A phenylalanine on one of the target's helices offered the binder a broad, nonpolar ring to rest against. The target was a bacterial protein of the fumarylacetoacetate hydrolase family, and the binder was a 66-residue minibinder.

Target sequence: MKTEIDRQNPPSKIVCVGRNYAEHAAELGNEVPAAPLLFLKAPSAIIYDGDDIVIPKQSSQVEHEAELAVVIGRACKDLPDDADISSHILGFTCLNDVTARDLQRLDGQFARAKSFDTFCPIGPYLVQDVDVKDLRVVCRVNGEVRQDGRTSQMVFPVDFLIRYISRQMTLVPGDIIATGTPSGVSRLNDGDVCEIEIDGIGILANRVSSGAA

Starting binder: GSEEKNEEIKEEMKEVKKPFLKKAAVLSEKISDAKSDEEALKVIAKKIELSKAYVAEQQELKALKQ

The predicted pose of the binder on its target:
């Protein structure tokens, strides 16, 4: 079953996982961490299928990051090891963890680099009945494949991530977990069309503009 | 020629990826089946080592391309 993304009730938080694909960690010169590397994107960054990603004046290196996203359907707090994790998941969608890579390096932390307005496209649908153990995750820019990975490459799988995060903070209905990105991140330029496709979910498409307003 | 060598290297990279994905999927199932976070993290450590070896082999193959 697939439904429209809820645009009326934004999440309280977007919890993101860094370095969850080893090739991606390596392409940025990083090691895979022994435990999930968590950070947040501001919910005000959310846009939807068909909306524009806006390059802010502050950055000359805005990059795409194709990610499988989990939408929480029922509160998660201190989930036990034997919890039925699937009962807490509302569904899955595509997410673009848009990043100002130059500012990420400059700042030494991710709040600004990940959270400019428009830096979190999600969609196009919320999909419930999909097995996410081994799905192809692709990003195309102007039709050319840039990222092409599989969710089976994740070091920390979805069920582990949800349980782990629930022991750090409360997840409430509508919250989003962005599960990491495969290798092949690249620069987005004014006028580009960025498409994220995940098997069984759909294609999230966003045009890129320089935001001259 | 170098086109033939590059195609052979690309094919070798695909052949290396297949067993990695199979092994990674097996470890992911074991992580999901773990009875504690401590046990899950031990299996995750094995998956990290598997993934590091895979990345190193891919990087070596890429370095052979012209």
């Amino acid at each position: 079953m697939k439904t429209e993304i809820d645009r009326q009730n934004p999440p309280s938080k977007i919890v993101c996982v860094g370095r969850n694909y080893a090739e991606h960690a390596a392409e940025l010169g990083n090691e895979v961490p022994a435990a999930p590397l968590l950070f947040l994107k501001a919910p005000s960054a959310i846009i939807y299928d068909g909306d524009d990603i806006v390059i802010p004046k502050q950055s000359s290196q805005v990059e795409h990051e194709a990610e499988l996203a989990v939408v929480i359907g029922r509160a998660c707090k201190d989930l036990p090891d034997d919890a039925d994790i699937s009962s807490h998941i509302l569904g899955f969608t595509c997410l673009n963890d848009v990043t100002a890579r130059d500012l990420q390096r400059l700042d030494g932390q991710f709040a600004r680099a990940k959270s400019f307005d428009t830096f979190c496209p999600i969609g196009p649908y919320l999909v419930q009945d999909v097995d996410v153990k081994d799905l192809r995750v692709v990003c195309r820019v102007n039709g050319e494949v840039r990222q092409d990975g599989r969710t089976s490459q994740m070091v920390f799988p979805v069920d582990f991530l949800i349980r782990y995060i629930s022991r750090q903070m409360t997840l409430v209905p509508g919250d989003i977990i962005a599960t990491g990105t495969p290798s092949g991140v690249s620069r987005l330029n004014d006028g580009d069309v960025c498409e994220i496709e995940i098997d069984g979910i759909g294609i999230l498409a966003n045009r890129v503009s320089s935001g001259a307003a | 020629g170098s086109e033939e060598k590059n195609e052979e290297i690309k094919e070798e990279m695909k052949e290396v990826k297949k067993p990695f994905l199979k092994k990674a999927a097996v470890l992911s199932e074991k992580i999901s089946d773990a009875k504690s976070d401590e046990e899950a993290l031990k299996v995750i450590a094995k998956k990290i080592e598997l993934s590091k070896a895979y990345v190193a082999e891919q990087q070596e193959l890429k370095a052979l391309k012209q």

That phenylalanine, F160, lay beside a target loop running from S152 to P157. The binder's second helix met F160 through A40, L41 and I44, then continued toward the target's V32, A22 and E23. Its first helix touched the target's R150, Q153, P157 and K133. All structures, gains, losses and ties described here were computed, not measured. Each mutant was built from the best design so far, the incumbent, and compared with it.

## Mutant 1: A24E + E29P

A24E + E29P was far inferior to the starting design by the score. In the first helix, A24 had grazed the target's S152, and E29 had formed a salt bridge with its K133. The mutant could not be placed reliably on the target. Proline removes that charge and can disrupt a helix, while glutamate may have crowded S152, so either edit could have been responsible.

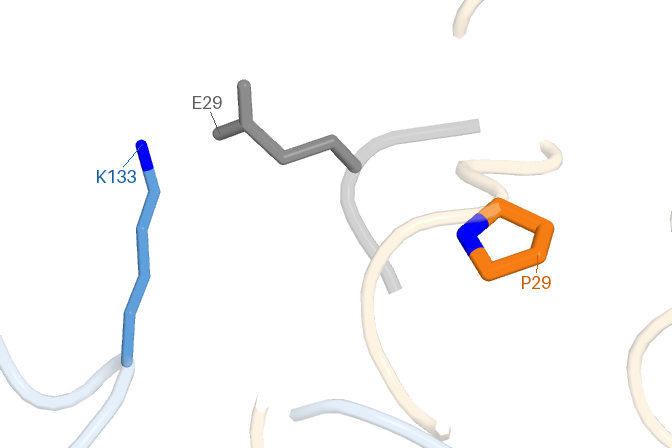
E29P near the target's K133, with the mutant laid onto the earlier design's pose, the old side chain gray, the new one orange and the target blue. Each close-up shows one of several predicted models, with close polar atoms joined by dashes; some don't hold up in repeat predictions, and the text doesn't count them.

## Mutant 2: S28V + K47I

With S28V + K47I, the score was again far inferior, and no dependable pose emerged. S28 had lightly touched the target's S152 and M154. K47, in the second helix, had hydrogen-bonded to the backbone of both and leaned on V155. Two branched, nonpolar side chains may have suited this stretch of exposed backbone poorly.

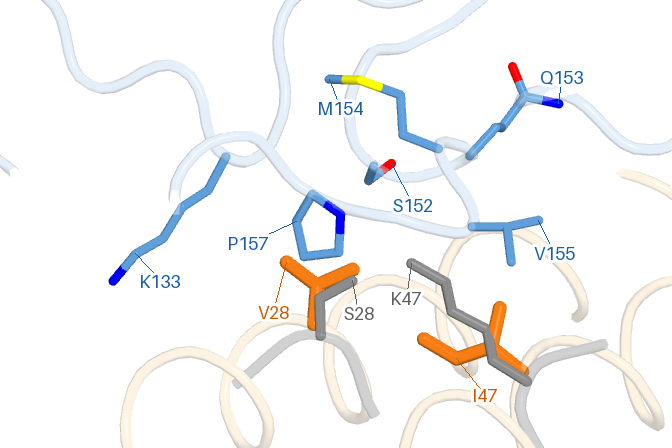
K47I and S28V beside the target's S152, M154 and V155.

## Mutant 3: F20Y + A25K

F20Y + A25K proved superior by the score and became the incumbent. Both edits lay in the first helix. Y20 rested on the target's Q153, as the phenylalanine had. A25 had lacked a lasting partner, but the longer, positive K25 reached the target's D134, packing against it and forming a salt bridge. Meanwhile the binder's E29 lost its bridge to K133. The new contact made lysine the likelier contributor, although neither edit was tested alone.

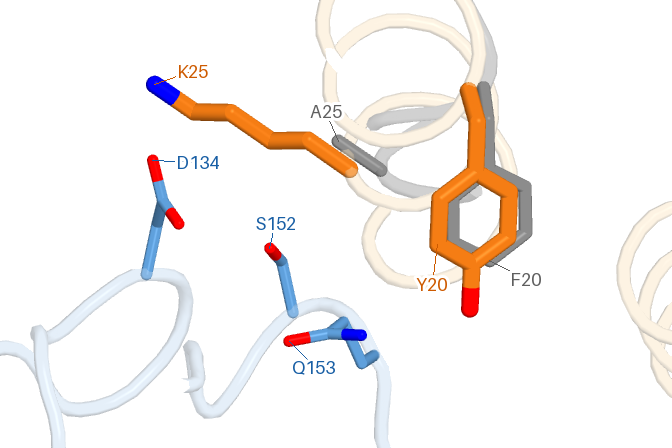
A25K and F20Y with the target's D134, S152 and Q153.

## Mutant 4: S32T + L41Y

By the score, S32T + L41Y was superior, and both edits were carried forward. S32 had only brushed the target's K133, whereas T32 packed against D159. In the second helix, Y41 kept leucine's contact with F160 and also reached the target's A35. Elsewhere, the binder's K25 settled against S152 and its I31 against F160. The two larger side chains probably improved the fit together.

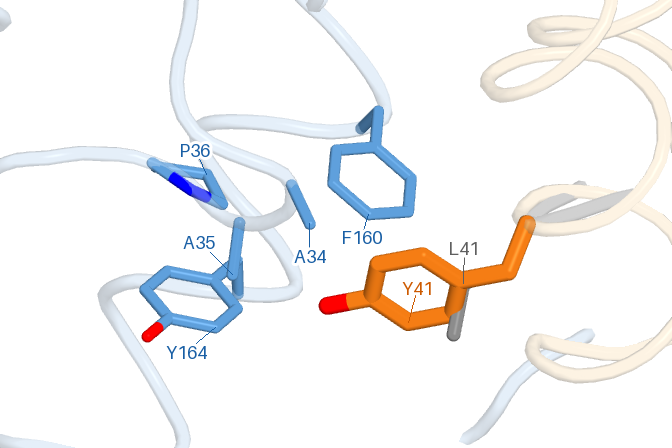
L41Y among the target's A35, P36, F160 and Y164.

## Mutant 5: M13Q + D37E

M13Q + D37E was level with the incumbent by the score and was not kept. Position 13 had no persistent target contact with either side chain. D37, early in the second helix, had bridged to the target's R163 and R167 and made a backbone hydrogen bond to D81, despite their like charges. E37 retained only the R167 bridge. Escaping the repulsion from D81 may have offset the lost bonds.

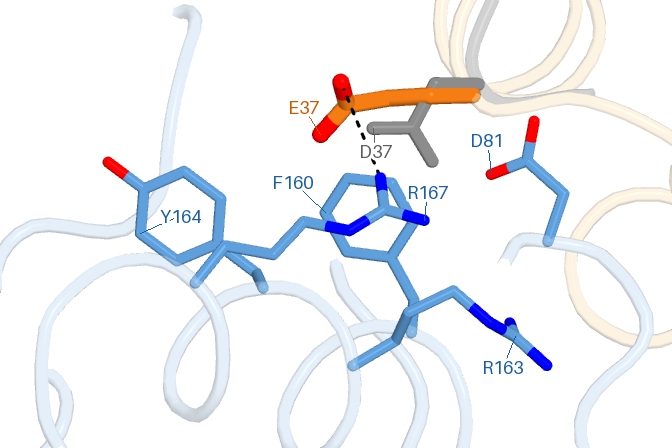
D37E near the target's D81, R163 and R167.

## Mutant 6: T32D + Y41W

The score for T32D + Y41W was essentially unchanged, so the incumbent stayed. Tryptophan added the target's F156 and Y164 to the A35 and F160 contacts of tyrosine. D32, however, replaced threonine's packing with a negative charge close to the target's D159. The binder's L21 also left R150, and its D37 lost R163. Gains and losses may have cancelled, leaving tryptophan's own value unresolved.

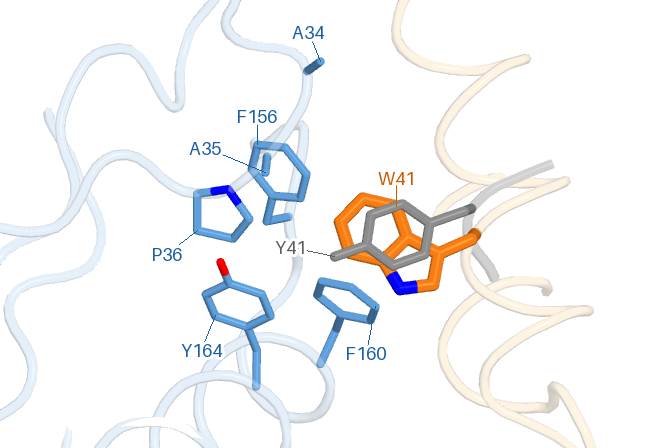
Y41W with the target's A35, F156, F160 and Y164.

## Mutant 7: I31R + I44R

I31R + I44R came out far inferior by the score. I31 had covered the target's P157 and F160, and I44 its F156 and F160, so the two helices had converged on one hydrophobic patch. With both arginines present, the pose became uncertain. Burying charged groups against rings is costly without polar partners, which probably explained the loss.

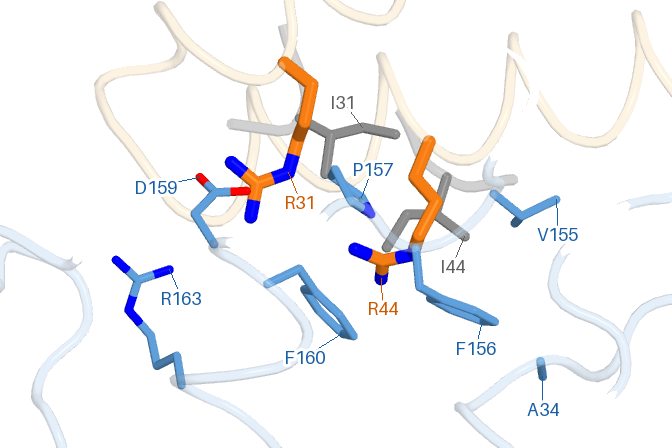
I44R and I31R around the target's F156, P157 and F160.

## Mutant 8: D37E + A53P

For D37E + A53P, the score was comparable to the incumbent's, and neither edit was adopted. E37 again held the target's R167 without R163, this time keeping the backbone bond to D81. Position 53 made no sustained contact as alanine or proline, though neighbouring Y54 gained a hydrogen bond to the target's E23. The contacts did not explain why a proline was tolerated within this helix.

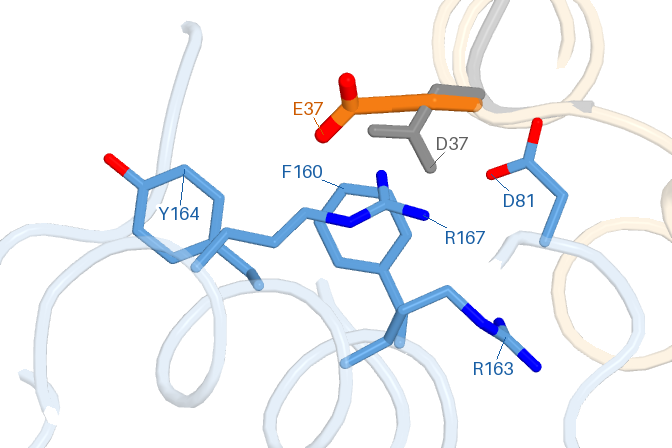
D37E alongside the target's D81, R163 and R167.

## Mutant 9: Y41L + I44M

The pair Y41L + I44M was far inferior by the score. Back as leucine, position 41 lost the target's A35 and only skimmed F160. M44 still touched both F156 and F160, but a flexible methionine may have fitted those rings less snugly than a branched isoleucine. The two effects could not be separated here.

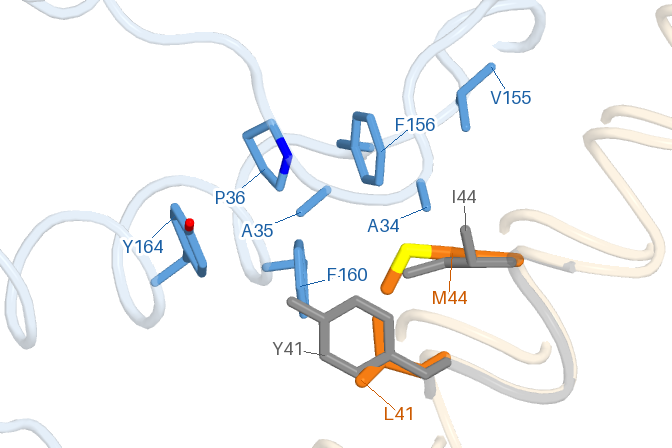
I44M and Y41L near the target's A35, F156 and F160.

## Mutant 10: K47M + V55A

K47M + V55A roughly tied by the score, leaving the incumbent in place. M47 stayed against the target's V155 but gave up lysine's hydrogen bonds to S152 and M154. A55 kept A22 and lost E23, as Y54 also did. The binder's Q58 took up contact with E23, its D37 packed against D81, and its S28 traded a hydrogen bond to S152 for packing. Lysine's bonds were therefore dispensable in this setting, perhaps because methionine preserved its long nonpolar reach.

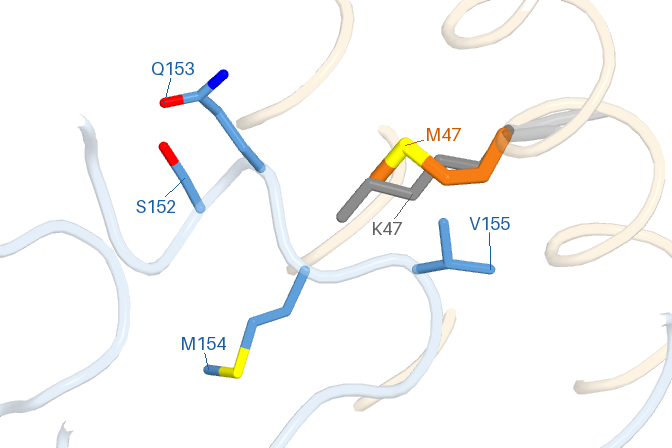
K47M beside the target's S152, M154 and V155.

## Mutant 11: I48Y + S51M

A far inferior score followed I48Y + S51M. I48 had spanned the target's V32 and V155, but tyrosine held only V32. One helical turn along, S51 had just reached A22, whereas methionine packed against both A22 and V155. The binder's K47 lost its own contact with V155. Two bulkier residues may have overfilled this space and disturbed the packing around that valine.

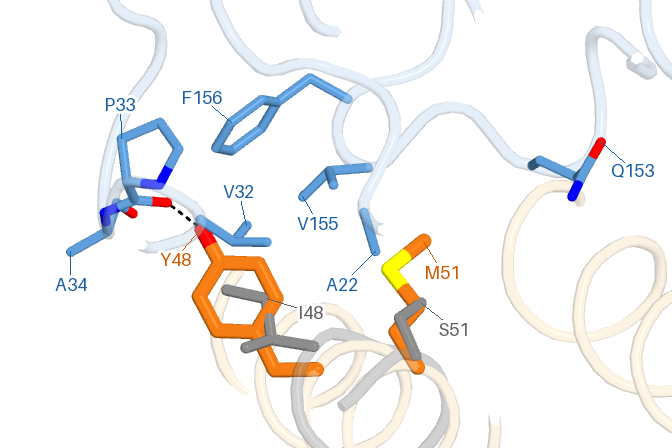
I48Y and S51M among the target's A22, V32 and V155.

## Mutant 12: K35R + Y41H

K35R + Y41H was about equal by the score and was set aside. In the loop between the binder's helices, arginine touched the target's D81 as faintly as lysine had. H41 kept F160 but not A35, and the binder's D37 lost its bridge to R163. Since tyrosine, tryptophan and histidine all appeared in similarly placed designs, a ring against F160 seemed to matter more than reaching A35.

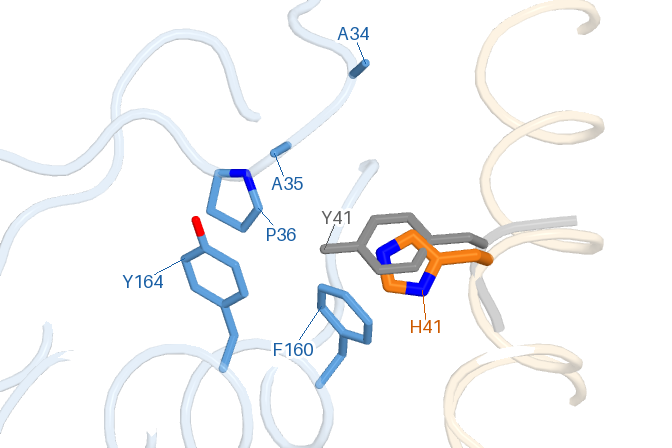
Y41H near the target's A35, F160 and Y164.

## Mutant 13: S36E + S51A

S36E + S51A was far inferior by the score, with no trustworthy placement on the target. Both serines had made only marginal contact, S36 with the target's D81 and S51 with its A22. Those contacts explained little. A serine just before a helix often caps it, so replacing S36 may have unsettled the second helix, and glutamate may also have been repelled by D81.

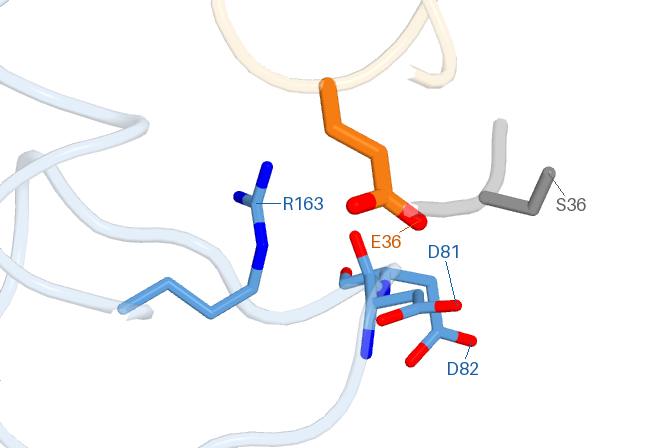
S36E near the target's D81, D82 and R163, with the mutant laid onto the earlier design's pose.

## Mutant 14: I31E + S36A

Judged by the score, I31E + S36A was far inferior, and its pose was likewise unresolved. Glutamate put a charge where isoleucine had covered the target's P157 and F160. Alanine removed the possible helix cap near D81. Each position had already been changed in another mutant that lost its pose, so both edits remained suspect.

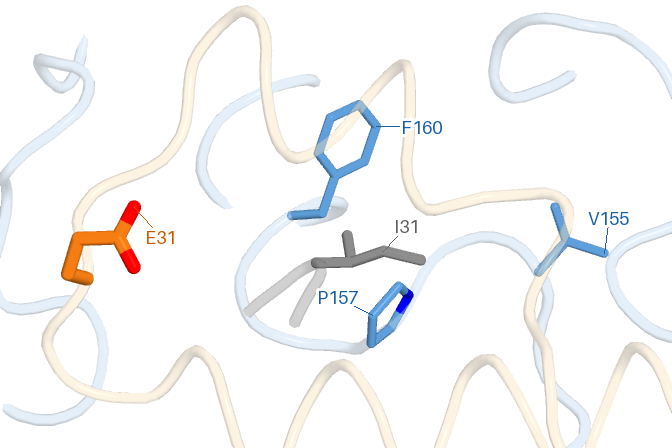
I31E beside the target's V155, P157 and F160.

## Mutant 15: I44M + K47Q

The combination I44M + K47Q gave a far inferior score. M44 still met the target's F156 and F160, but the binder's I31 and A40 both came away from F160. Q47 kept the backbone bond to S152 while losing M154 and V155. The binder's S28 switched from hydrogen bonding to packing at S152, and its D37 packed against D81. Both mutants carrying M44 had now fared badly and loosened other contacts with F160, implicating methionine without isolating it.

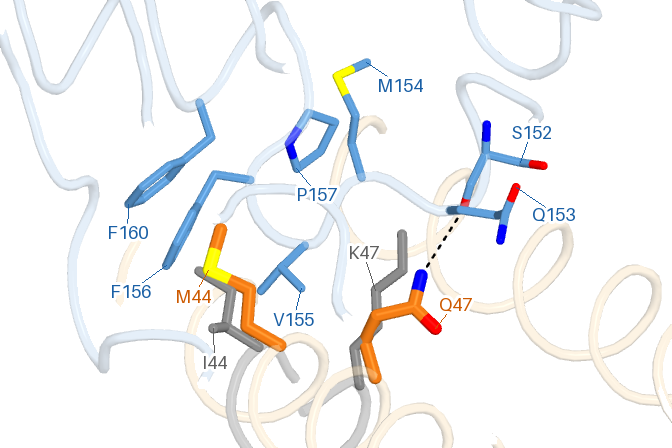
I44M and K47Q with the target's S152, M154, V155, F156 and F160.

## Mutant 16: I31K + K47S

I31K + K47S was inferior by the score and was not retained. K31 kept the target's P157 and lost F160, but hydrogen-bonded to the backbone of M154 and V155. The short S47 lost lysine's bonds and scarcely reached V155. The first helix also rearranged its contacts: S28 and T32 engaged K133, T32 left D159, K25 left S152, and S28 packed against S152 instead of bonding to it. K31 may have partly taken over K47's role, which would explain a milder loss than with arginine or glutamate at position 31.

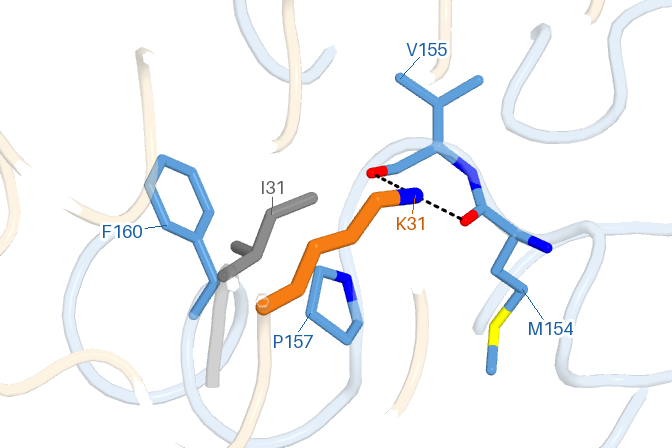
I31K with the target's M154, V155, P157 and F160.

## The resulting design

The best design overall was mutant 4, carrying F20Y + A25K + S32T + L41Y. It was far superior to the start by the score, and its interface was predicted with confidence.

Final binder: GSEEKNEEIKEEMKEVKKPYLKKAKVLSEKITDAKSDEEAYKVIAKKIELSKAYVAEQQELKALKQ

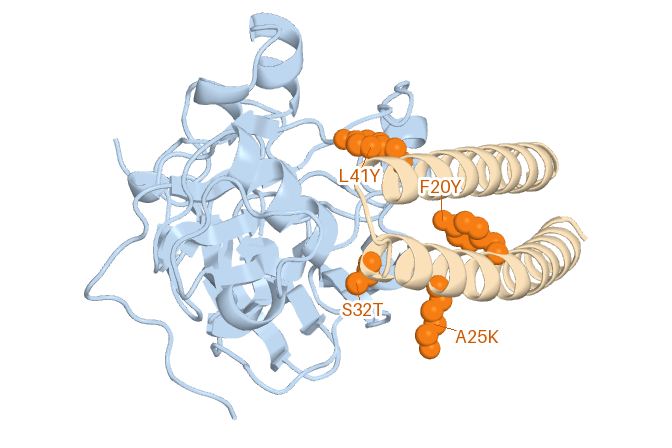
The whole final complex, with the target pale blue, the binder pale orange and the side chains that differ from the start as orange spheres.

## What the target wanted

The predictions favored hydrophobic cover for the target's F156, P157 and F160, supplied by the binder's I31, A40 and I44 and an aromatic ring at position 41. Along the second helix, they favored keeping I48 between the target's V32 and V155, and a long side chain at 47, lysine or methionine, against V155. At the polar edges, the preferred design had K25 against the target's D134, S28 bonded to the backbone of S152, an uncharged T32 beside D159, and an acid at 37 facing R167. The binder's Y20 and L21 covered Q153, while Y54 and V55 lay against the helix bearing E23.

The predictions disfavored mutants with charge at 31 or 44, methionine at 44, added bulk at 48 and 51 together, or a replacement for S36. They also went against the pairs A24E + E29P and S28V + K47I. Because every mutant carried two edits, these warnings applied more firmly to the combinations than to any single residue.